# Mutational analysis of a minibinder against FliS

The starting design was a 71-residue minibinder of four helices, modelled against the flagellar secretion chaperone FliS from Burkholderiaceae.

Target sequence: MFSPGHAGANAYARVGVETGVMGASPHRLIAMLYQGARQAIALARMHLQQGNIPARGEAIGKAIRIVESGLQTALNREQGGEIAARLDALYSYIGRRLVEANAKASEPILVEVDGLLATLEEAWTGIAPEVARMAAQQADQPR

Starting binder sequence: VDDPLDERVFDLDPDDPEVQRQIRRYAAALAEQIREFAAASPEATAQLIHIPAGSPRELLRFAREHLGVGR

The predicted pose of the binder on its target:
Amino acid sequence: MFSPGHAGANAYARVGVETGVMGASPHRLIAMLYQGARQAIALARMHLQQGNIPARGEAIGKAIRIVESGLQTALNREQGGEIAARLDALYSYIGRRLVEANAKASEPILVEVDGLLATLEEAWTGIAPEVARMAAQQADQPR
Amino acid sequence: VDDPLDERVFDLDPDDPEVQRQIRRYAAALAEQIREFAAASPEATAQLIHIPAGSPRELLRFAREHLGVGR
Repeated sequence: MFSPGHAGANAYARVGVETGVMGASPHRLIAMLYQGARQAIALARMHLQQGNIPARGEAIGKAIRIVESGLQTALNREQGGEIAARLDALYSYIGRRLVEANAKASEPILVEVDGLLATLEEAWTGIAPEVARMAAQQADQPR
Repeated sequence: VDDPLDERVFDLDPDDPEVQRQIRRYAAALAEQIREFAAASPEATAQLIHIPAGSPRELLRFAREHLGVGR
């Protein structure tokens, strides 16, 4: 949320900003988590290349937290079936590889994990137009 | 393994280049499964994602830390 001229000056703009943050769809939240994890890995790679070990560890730790505490905990295990189980297994693998990347200072492992997350992120963000299109069909065109 | 979505691939040695290729295949096949599921279901997000009532702010905080804080 930042834009004090947008939110603070107008009462209805303030309501809109708060509603946007509080009303973010589950799909958008997951997309943000993928992007956030990949940004943390990119930062970890930068710190690795600069020899900044404490900052590398902090960035990798953030990526692990986003994957394990964000993405993995958000899985619908009751209704997600095989897809949820397969995502869970892949997220567990990614978490273990990130721990190893920090222990070994391994940029190749960071590249591997980023590629896996990119594959999932592309699929996830790609379904947003499909979900919106189908919801519009279900809602009946004439109001 | 013959099934690209066989989770036992994660029990293999990830330093083996063949295992790495199989792991990438797993992710790609899973990505396709997600796309196929979403194409068939208007409720795909709700069926794949469950955010407990107490957690939406925690997930938003994780997202904001990466998109808005960036320091």

The binder's first two helices lay along a target surface running from Ile83 to Ile127. Its third helix reached the target's Pro26, Ile30 and Trp124 and formed backbone hydrogen bonds with Ala74, Asn76 and Gly80, while its fourth rested against Val21, Leu29 and the stretch from Lys62 to Gly70.

All structures and binding outcomes described here were predicted by computer, and none was measured. Each design introduced binder mutations into the best sequence so far, termed the incumbent, and was compared with it.

## Q33F

The binder's Gln33, in helix 2, lay against the target's Ile83 and hydrogen-bonded to Arg86. The predicted affinity of Q33F came out about even with the incumbent's. Phenylalanine kept the Ile83 contact but could not form the hydrogen bond, which therefore seemed dispensable.

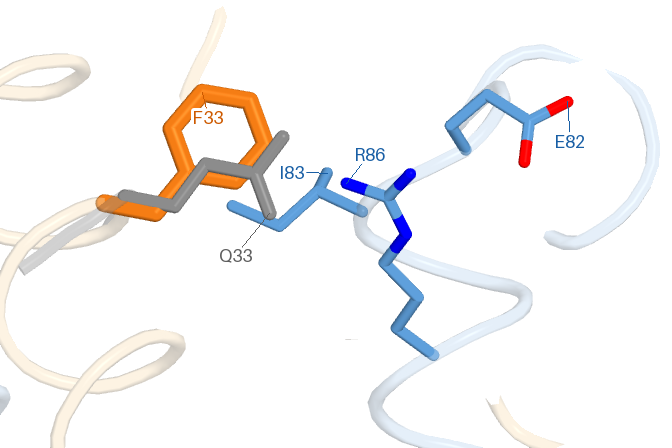
Q33F beside the target's Glu82, Ile83 and Arg86, with the old side chain gray, the new one orange and target residues blue. These views use one predicted model apiece and draw its polar contacts as dashes; only those that persist from model to model count as bonds in the text.

## A28I/I51M/E65W

The binder's Ala28 and Glu65 only grazed the target's Thr119 and Lys62, respectively, while Ile51 in helix 3 rested on Pro26. With all three replaced, modelled binding stayed essentially flat. Ile28 remained peripheral, Met51 retained the Pro26 contact and Trp65 found no stable partner, so the added bulk apparently went unused.

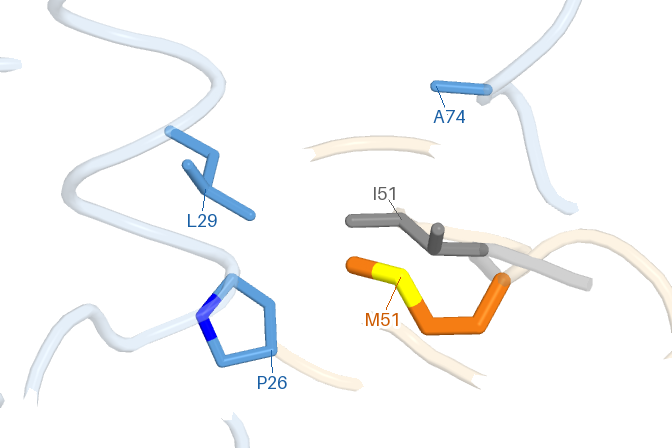
I51M near the target's Pro26, Leu29 and Ala74.

## R35V

Arg35, in the binder's second helix, packed against the target's Ala123. R35V had no appreciable effect on predicted binding. Valine made the same contact, suggesting that a little hydrocarbon sufficed without the charge.

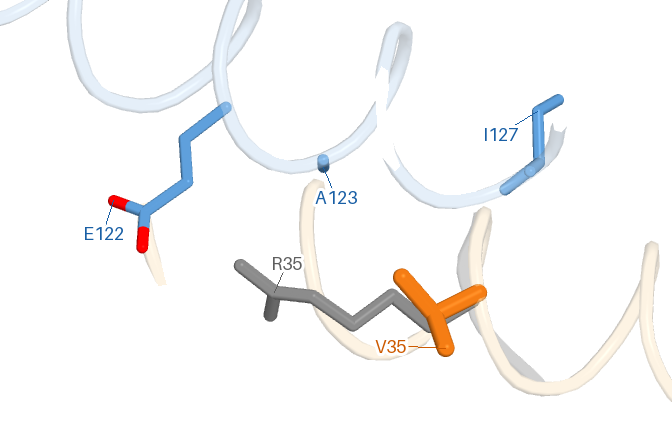
R35V with the target's Glu122, Ala123 and Ile127.

## P14Y/Q20H/A39R

The binder's loop residue Pro14 sat on the target's Tyr93 and Arg97, Gln20 hydrogen-bonded to Tyr93 and Glu112, and Ala39 had no lasting contact. The triple mutant was expected to bind less readily than the incumbent and was discarded. Tyr14 kept the proline's partners and added a hydrogen bond to the target's Arg96, His20 bonded only to Glu112, and Arg39 engaged nothing consistently. The contacts did not clearly explain the decline or single out one mutation.

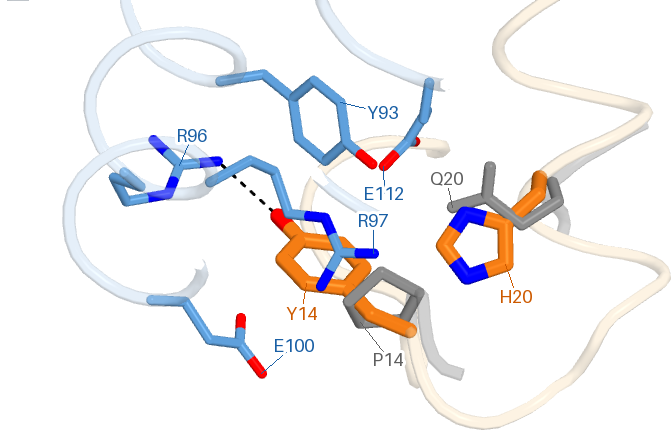
P14Y/Q20H among the target's Tyr93, Arg96, Arg97, Glu100 and Glu112.

## A46E

Ala46, in the binder's third helix, made a backbone hydrogen bond to the target's Asn76. In predicted affinity, A46E was roughly level with the incumbent. The bond survived, as might be expected of an interaction that did not involve the side chain.

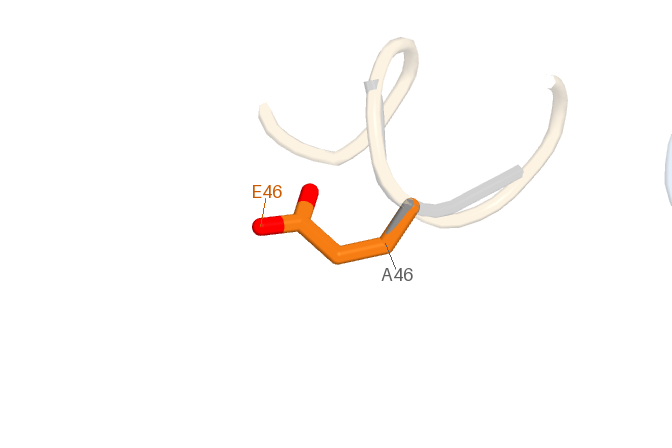
A46E, with no target residue close enough to be drawn.

## F62V

In helix 4, the binder's Phe62 leaned on the target's Arg65 and Ser69. F62V left computed binding about where it had been. The smaller valine met the target's Ile66 instead, implying that the aromatic ring was not required.

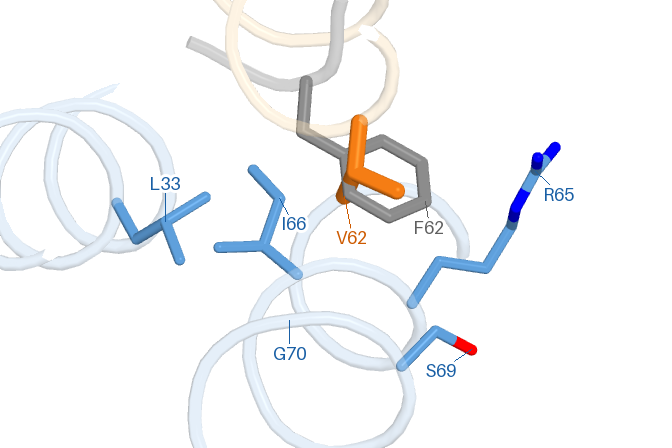
F62V with the target's Leu33, Arg65, Ile66, Ser69 and Gly70.

## E7P/Y26F/Q33L

The binder's Glu7 touched the target's Ala89, Tyr26 packed on Arg86 and hydrogen-bonded to its backbone, and Gln33 contacted both Ile83 and Arg86. Together, the mutations made little difference to predicted binding. Pro7 only brushed the target, while Phe26 and Leu33 kept their packing but lost their hydrogen bonds. A new backbone bond from the binder's Leu5 to the target's Arg86 may have compensated.

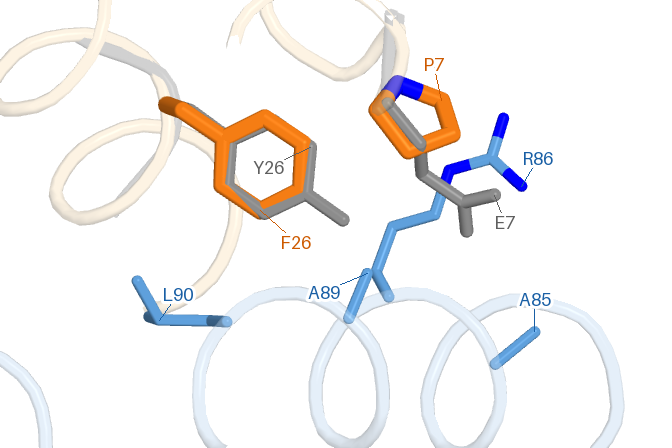
Y26F and E7P near the target's Ala85, Arg86, Ala89 and Leu90.

## L59V

Leu59, in the binder's fourth helix, lay over the target's Gly70. Carrying L59V, the binder was expected to bind much as before. Valine settled against the target's Leu29, apparently trading one nonpolar contact for another.

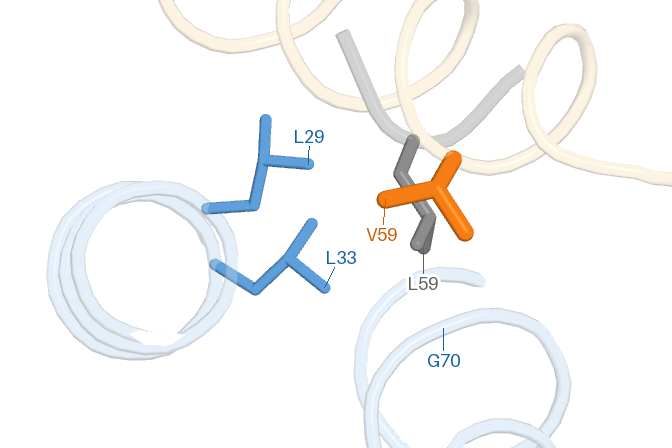
L59V beside the target's Leu29, Leu33 and Gly70.

## D15N

The binder's loop residue Asp15 was just within reach of the target's Arg97 and Lys104. The modelled affinity of D15N approximately matched the incumbent's. Asparagine only skimmed Arg97, and the negative charge seemed to have contributed little in this pose.

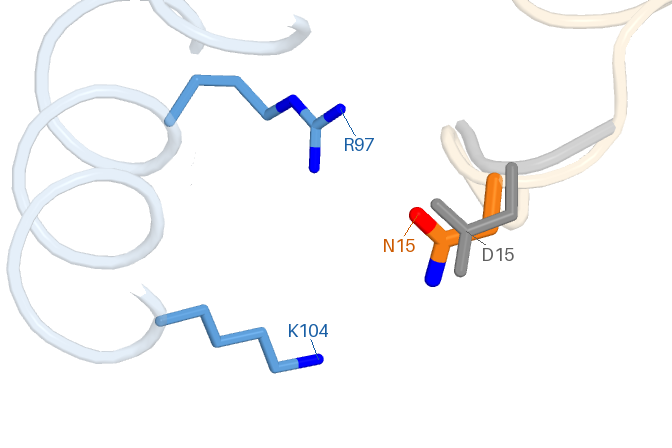
D15N with the target's Arg97 and Lys104.

## L60P

Leu60, in helix 4 of the binder, contacted the target's Val21 and Leu29. Predicted binding moved neither clearly up nor down with L60P. Proline kept Leu29 and exchanged Val21 for Met22. It often disrupts helices, but its position near the start of this one may have limited the cost.

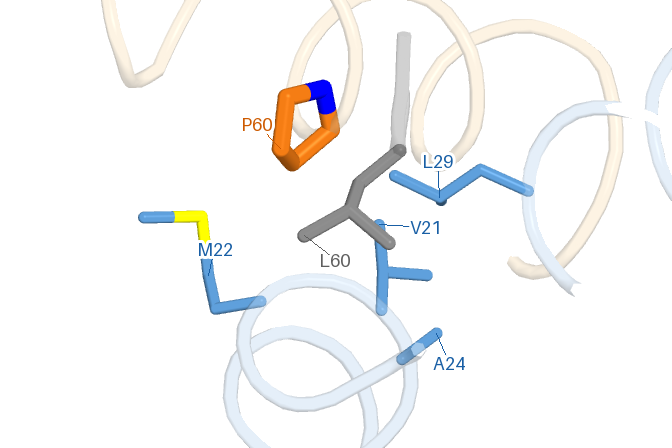
L60P near the target's Val21, Met22, Ala24 and Leu29.

## A39H

The binder's Ala39, late in helix 2, had no persistent partner. A39H did not noticeably alter computed binding. Histidine formed a hydrogen bond to the target's Glu130, but the binder's Thr45 lost its packing on Pro26, His27 and Trp124. The changes may have cancelled, or both may have been minor.

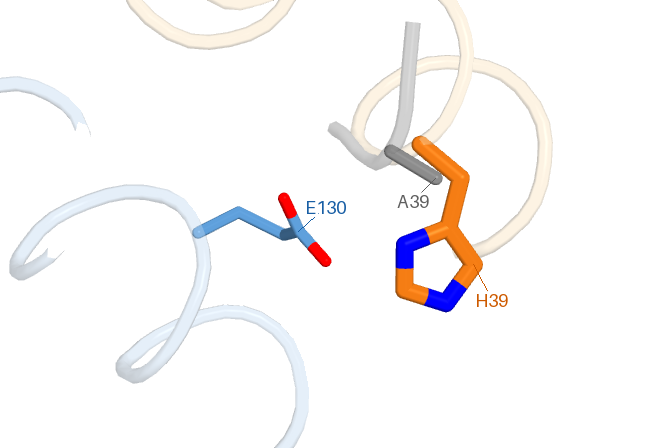
A39H and the target's Glu130.

## D15H

The binder's Asp15, still loosely adjacent to the target's Arg97 and Lys104, was next changed to histidine. This design was predicted to bind about as readily as the incumbent, which remained the starting sequence. His15 hydrogen-bonded to the target's Glu100, probably gaining little because water competes for exposed polar groups.

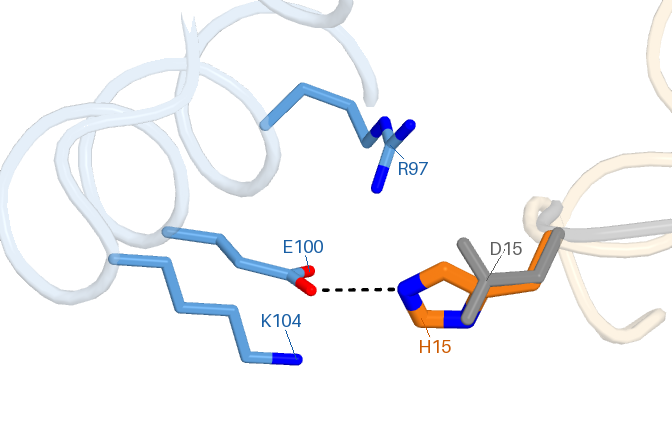
D15H with the target's Arg97, Glu100 and Lys104.

## Q22L/Y26F/F62S

The binder's Gln22, in helix 2, made no steady contact, Tyr26 packed on and hydrogen-bonded to the target's Arg86, and Phe62 rested on Arg65 and Ser69. The predicted affinity of this design came out ahead, and it became the incumbent.

Phe26 still lay against Arg86, while neither Leu22 nor Ser62 engaged the target consistently. The pose shifted, however. The binder's Ile51 reached the target's Leu29, Pro52 met Thr73, and Arg57 hydrogen-bonded to the backbone of Val21. Removing the ring at position 62 may have let the binder resettle, but F62V alone had been neutral, as had the earlier combination containing Y26F. No single mutation could be credited.

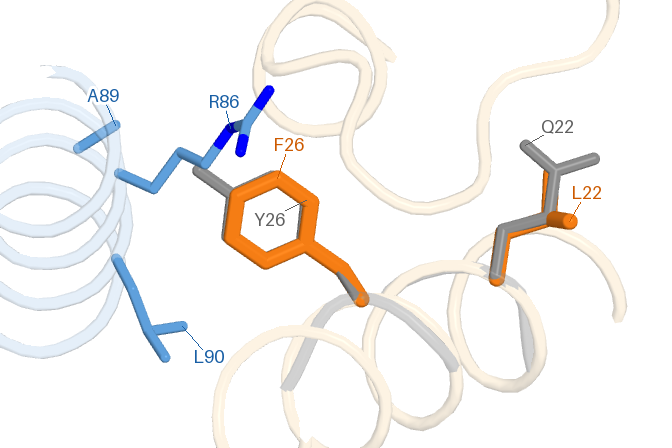
Y26F and Q22L, shown with the target's Arg86, Ala89 and Leu90.

## L67F

In the new incumbent, Leu67 in the binder's terminal loop touched the target's Ala40, Leu43 and Lys62. Modelled binding held roughly steady with L67F. Phenylalanine met the same residues, suggesting that this patch accepted a larger hydrophobe without rewarding it.

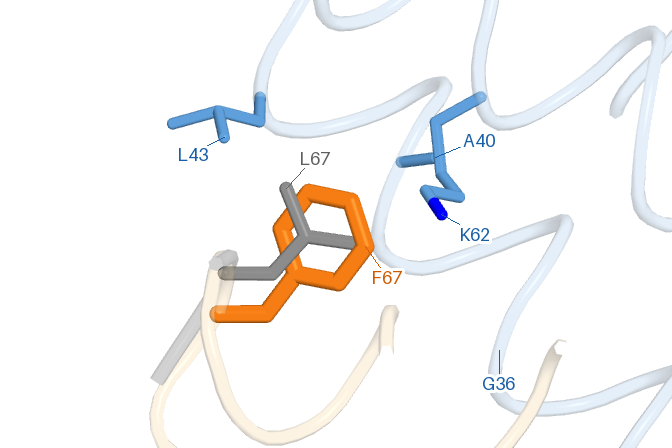
L67F against the target's Gly36, Ala40, Leu43 and Lys62.

## P52M

Pro52, in the binder's third helix, rested on the target's Thr73. P52M improved predicted binding and was carried forward.

The pose shifted again, and methionine packed among the target's Ile30, Leu87 and Trp124. Its long, flexible, nonpolar side chain plausibly suited this hydrophobic pocket, and removing proline also restored a backbone amide for helical hydrogen bonding. Elsewhere, the binder's Ala38 gained contact with the target's Glu130, and Pro42 with Met134 and Gln137, although Leu30, Ile34 and Thr45 gave up earlier contacts. The gain belonged to this one mutation but probably reflected the whole rearrangement.

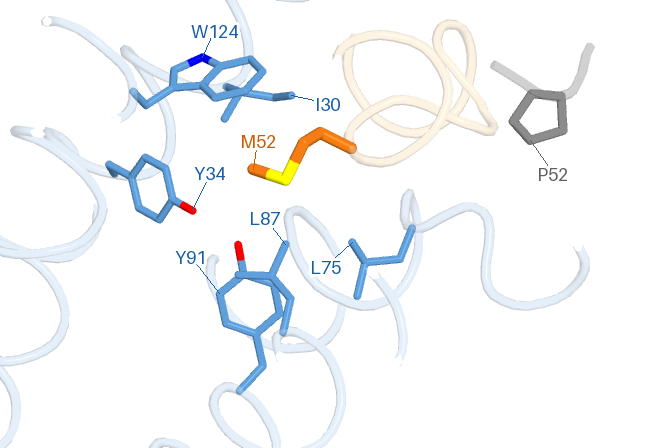
P52M with the target's Ile30, Tyr34, Leu75, Leu87, Tyr91 and Trp124, the old binder laid onto the new pose.

## S55E

The binder's loop residue Ser55 now shared a backbone hydrogen bond with the target's Ala74. With S55E, the binder was expected to engage the target about as well as the incumbent did. Glutamate preserved the bond and added packing on Ala74, while a salt bridge from the binder's Arg64 to the target's Glu18 disappeared. The main chain appeared to matter more here than the side chain.

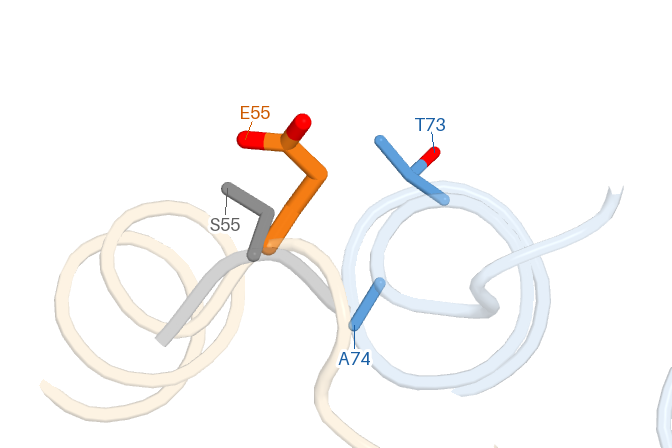
S55E beside the target's Thr73 and Ala74.

## D15W/I51S/P56F

In the incumbent, the binder's Asp15 formed salt bridges with the target's Arg97 and Lys104. Ile51 packed on Gly80, Ile83 and Ala84 and made a backbone hydrogen bond with Asn76, while Pro56, in helix 4, had no stable contact. The predicted affinity of the triple mutant fell behind, and it was set aside.

Trp15 exchanged the salt bridges for packing on the target's Glu100 and Ile109, and Ser51 contacted only Asn76. Phe56 reached the target's Val21, Leu29, Leu33 and Gly70, but the pose moved and contacts with Glu130 and Gln137 were lost. Giving up the nonpolar packing of Ile51 was a plausible cause, though inseparable from the other changes.

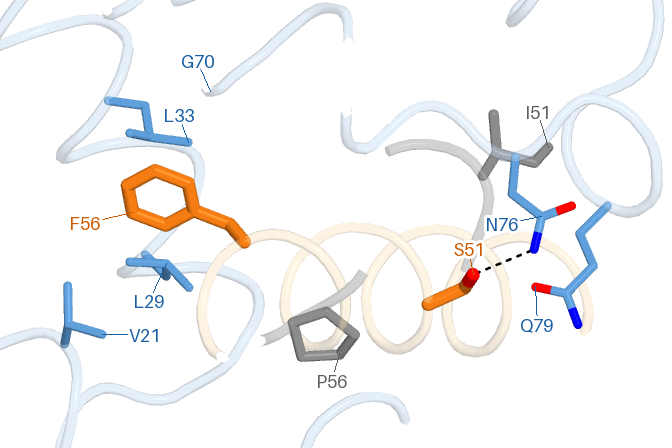
I51S and P56F with the target's Val21, Leu29, Leu33, Gly70, Asn76 and Gln79, the old binder laid onto the new pose.

## P14S/R35K/F37Y

The binder's Pro14 lay on the target's Tyr93 and Arg97, Arg35 on Ala123, and Phe37 on Ile83. Computed binding was essentially unchanged by these mutations, and the incumbent stood. Each replacement kept its predecessor's partners, which probably explained the tolerance, and Ser14 added a backbone hydrogen bond to Arg97. The binder's Gln20 lost its hydrogen bonds to the target's Tyr93 and Glu112 without evident net cost.

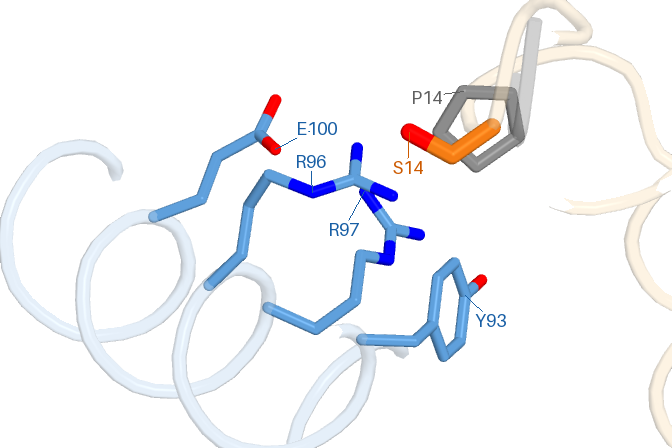
P14S near the target's Tyr93, Arg96, Arg97 and Glu100.

## The resulting binder and the preferences of FliS

The best design was Q22L/Y26F/P52M/F62S. Its interface was modelled with confidence, and its predicted binding was far better than that of the starting design.

Final binder sequence: VDDPLDERVFDLDPDDPEVQRLIRRFAAALAEQIREFAAASPEATAQLIHIMAGSPRELLRSAREHLGVGR

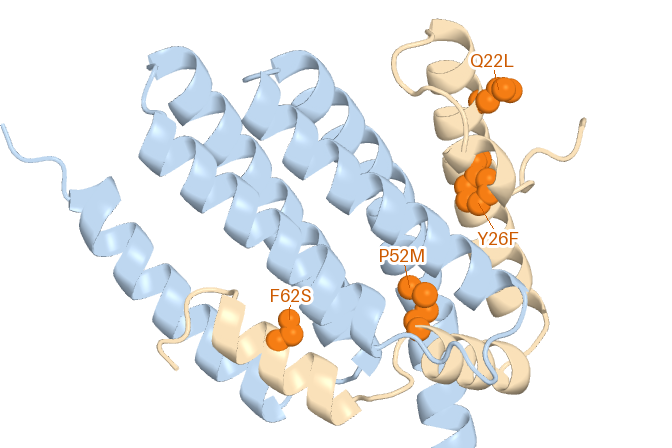
The final complex, with the target pale blue, the binder pale orange and side chains that differ from the start as orange spheres.

The predictions favored a nonpolar third helix seated against the target's hydrophobic surface. The clearest evidence was for methionine rather than proline at binder position 52, reaching the target's Ile30, Leu87 and Trp124. Beside it, the binder's Leu48, Ile49 and Ile51 covered the target's Pro26, Ile83, Ala84 and Trp124, and backbone hydrogen bonds from positions 51, 54 and 55 held Asn76 and Ala74. On the flanks, the binder's Phe10, Ile23, Phe26 and Leu30 packed along the target's Arg86 to Tyr93, and Leu59, Leu60 and Leu67 met Val21, Leu29 and Leu33. Several of these positions were never varied, so their importance was inferred from structure alone.

Binder positions 33, 35, 46 and 55 tolerated quite different side chains, position 62 needed no aromatic ring, and extra peripheral bulk or hydrogen bonds brought no predicted gain. The two combinations predicted to weaken binding, P14Y/Q20H/A39R and D15W/I51S/P56F, were the ones to avoid. Both put a large aromatic residue in the binder loop facing the target's Arg97, and the second also made position 51 small and polar, although neither feature was tested alone. Overall, the predictions favored keeping that loop compact and preserving the hydrophobic packing around positions 51 and 52.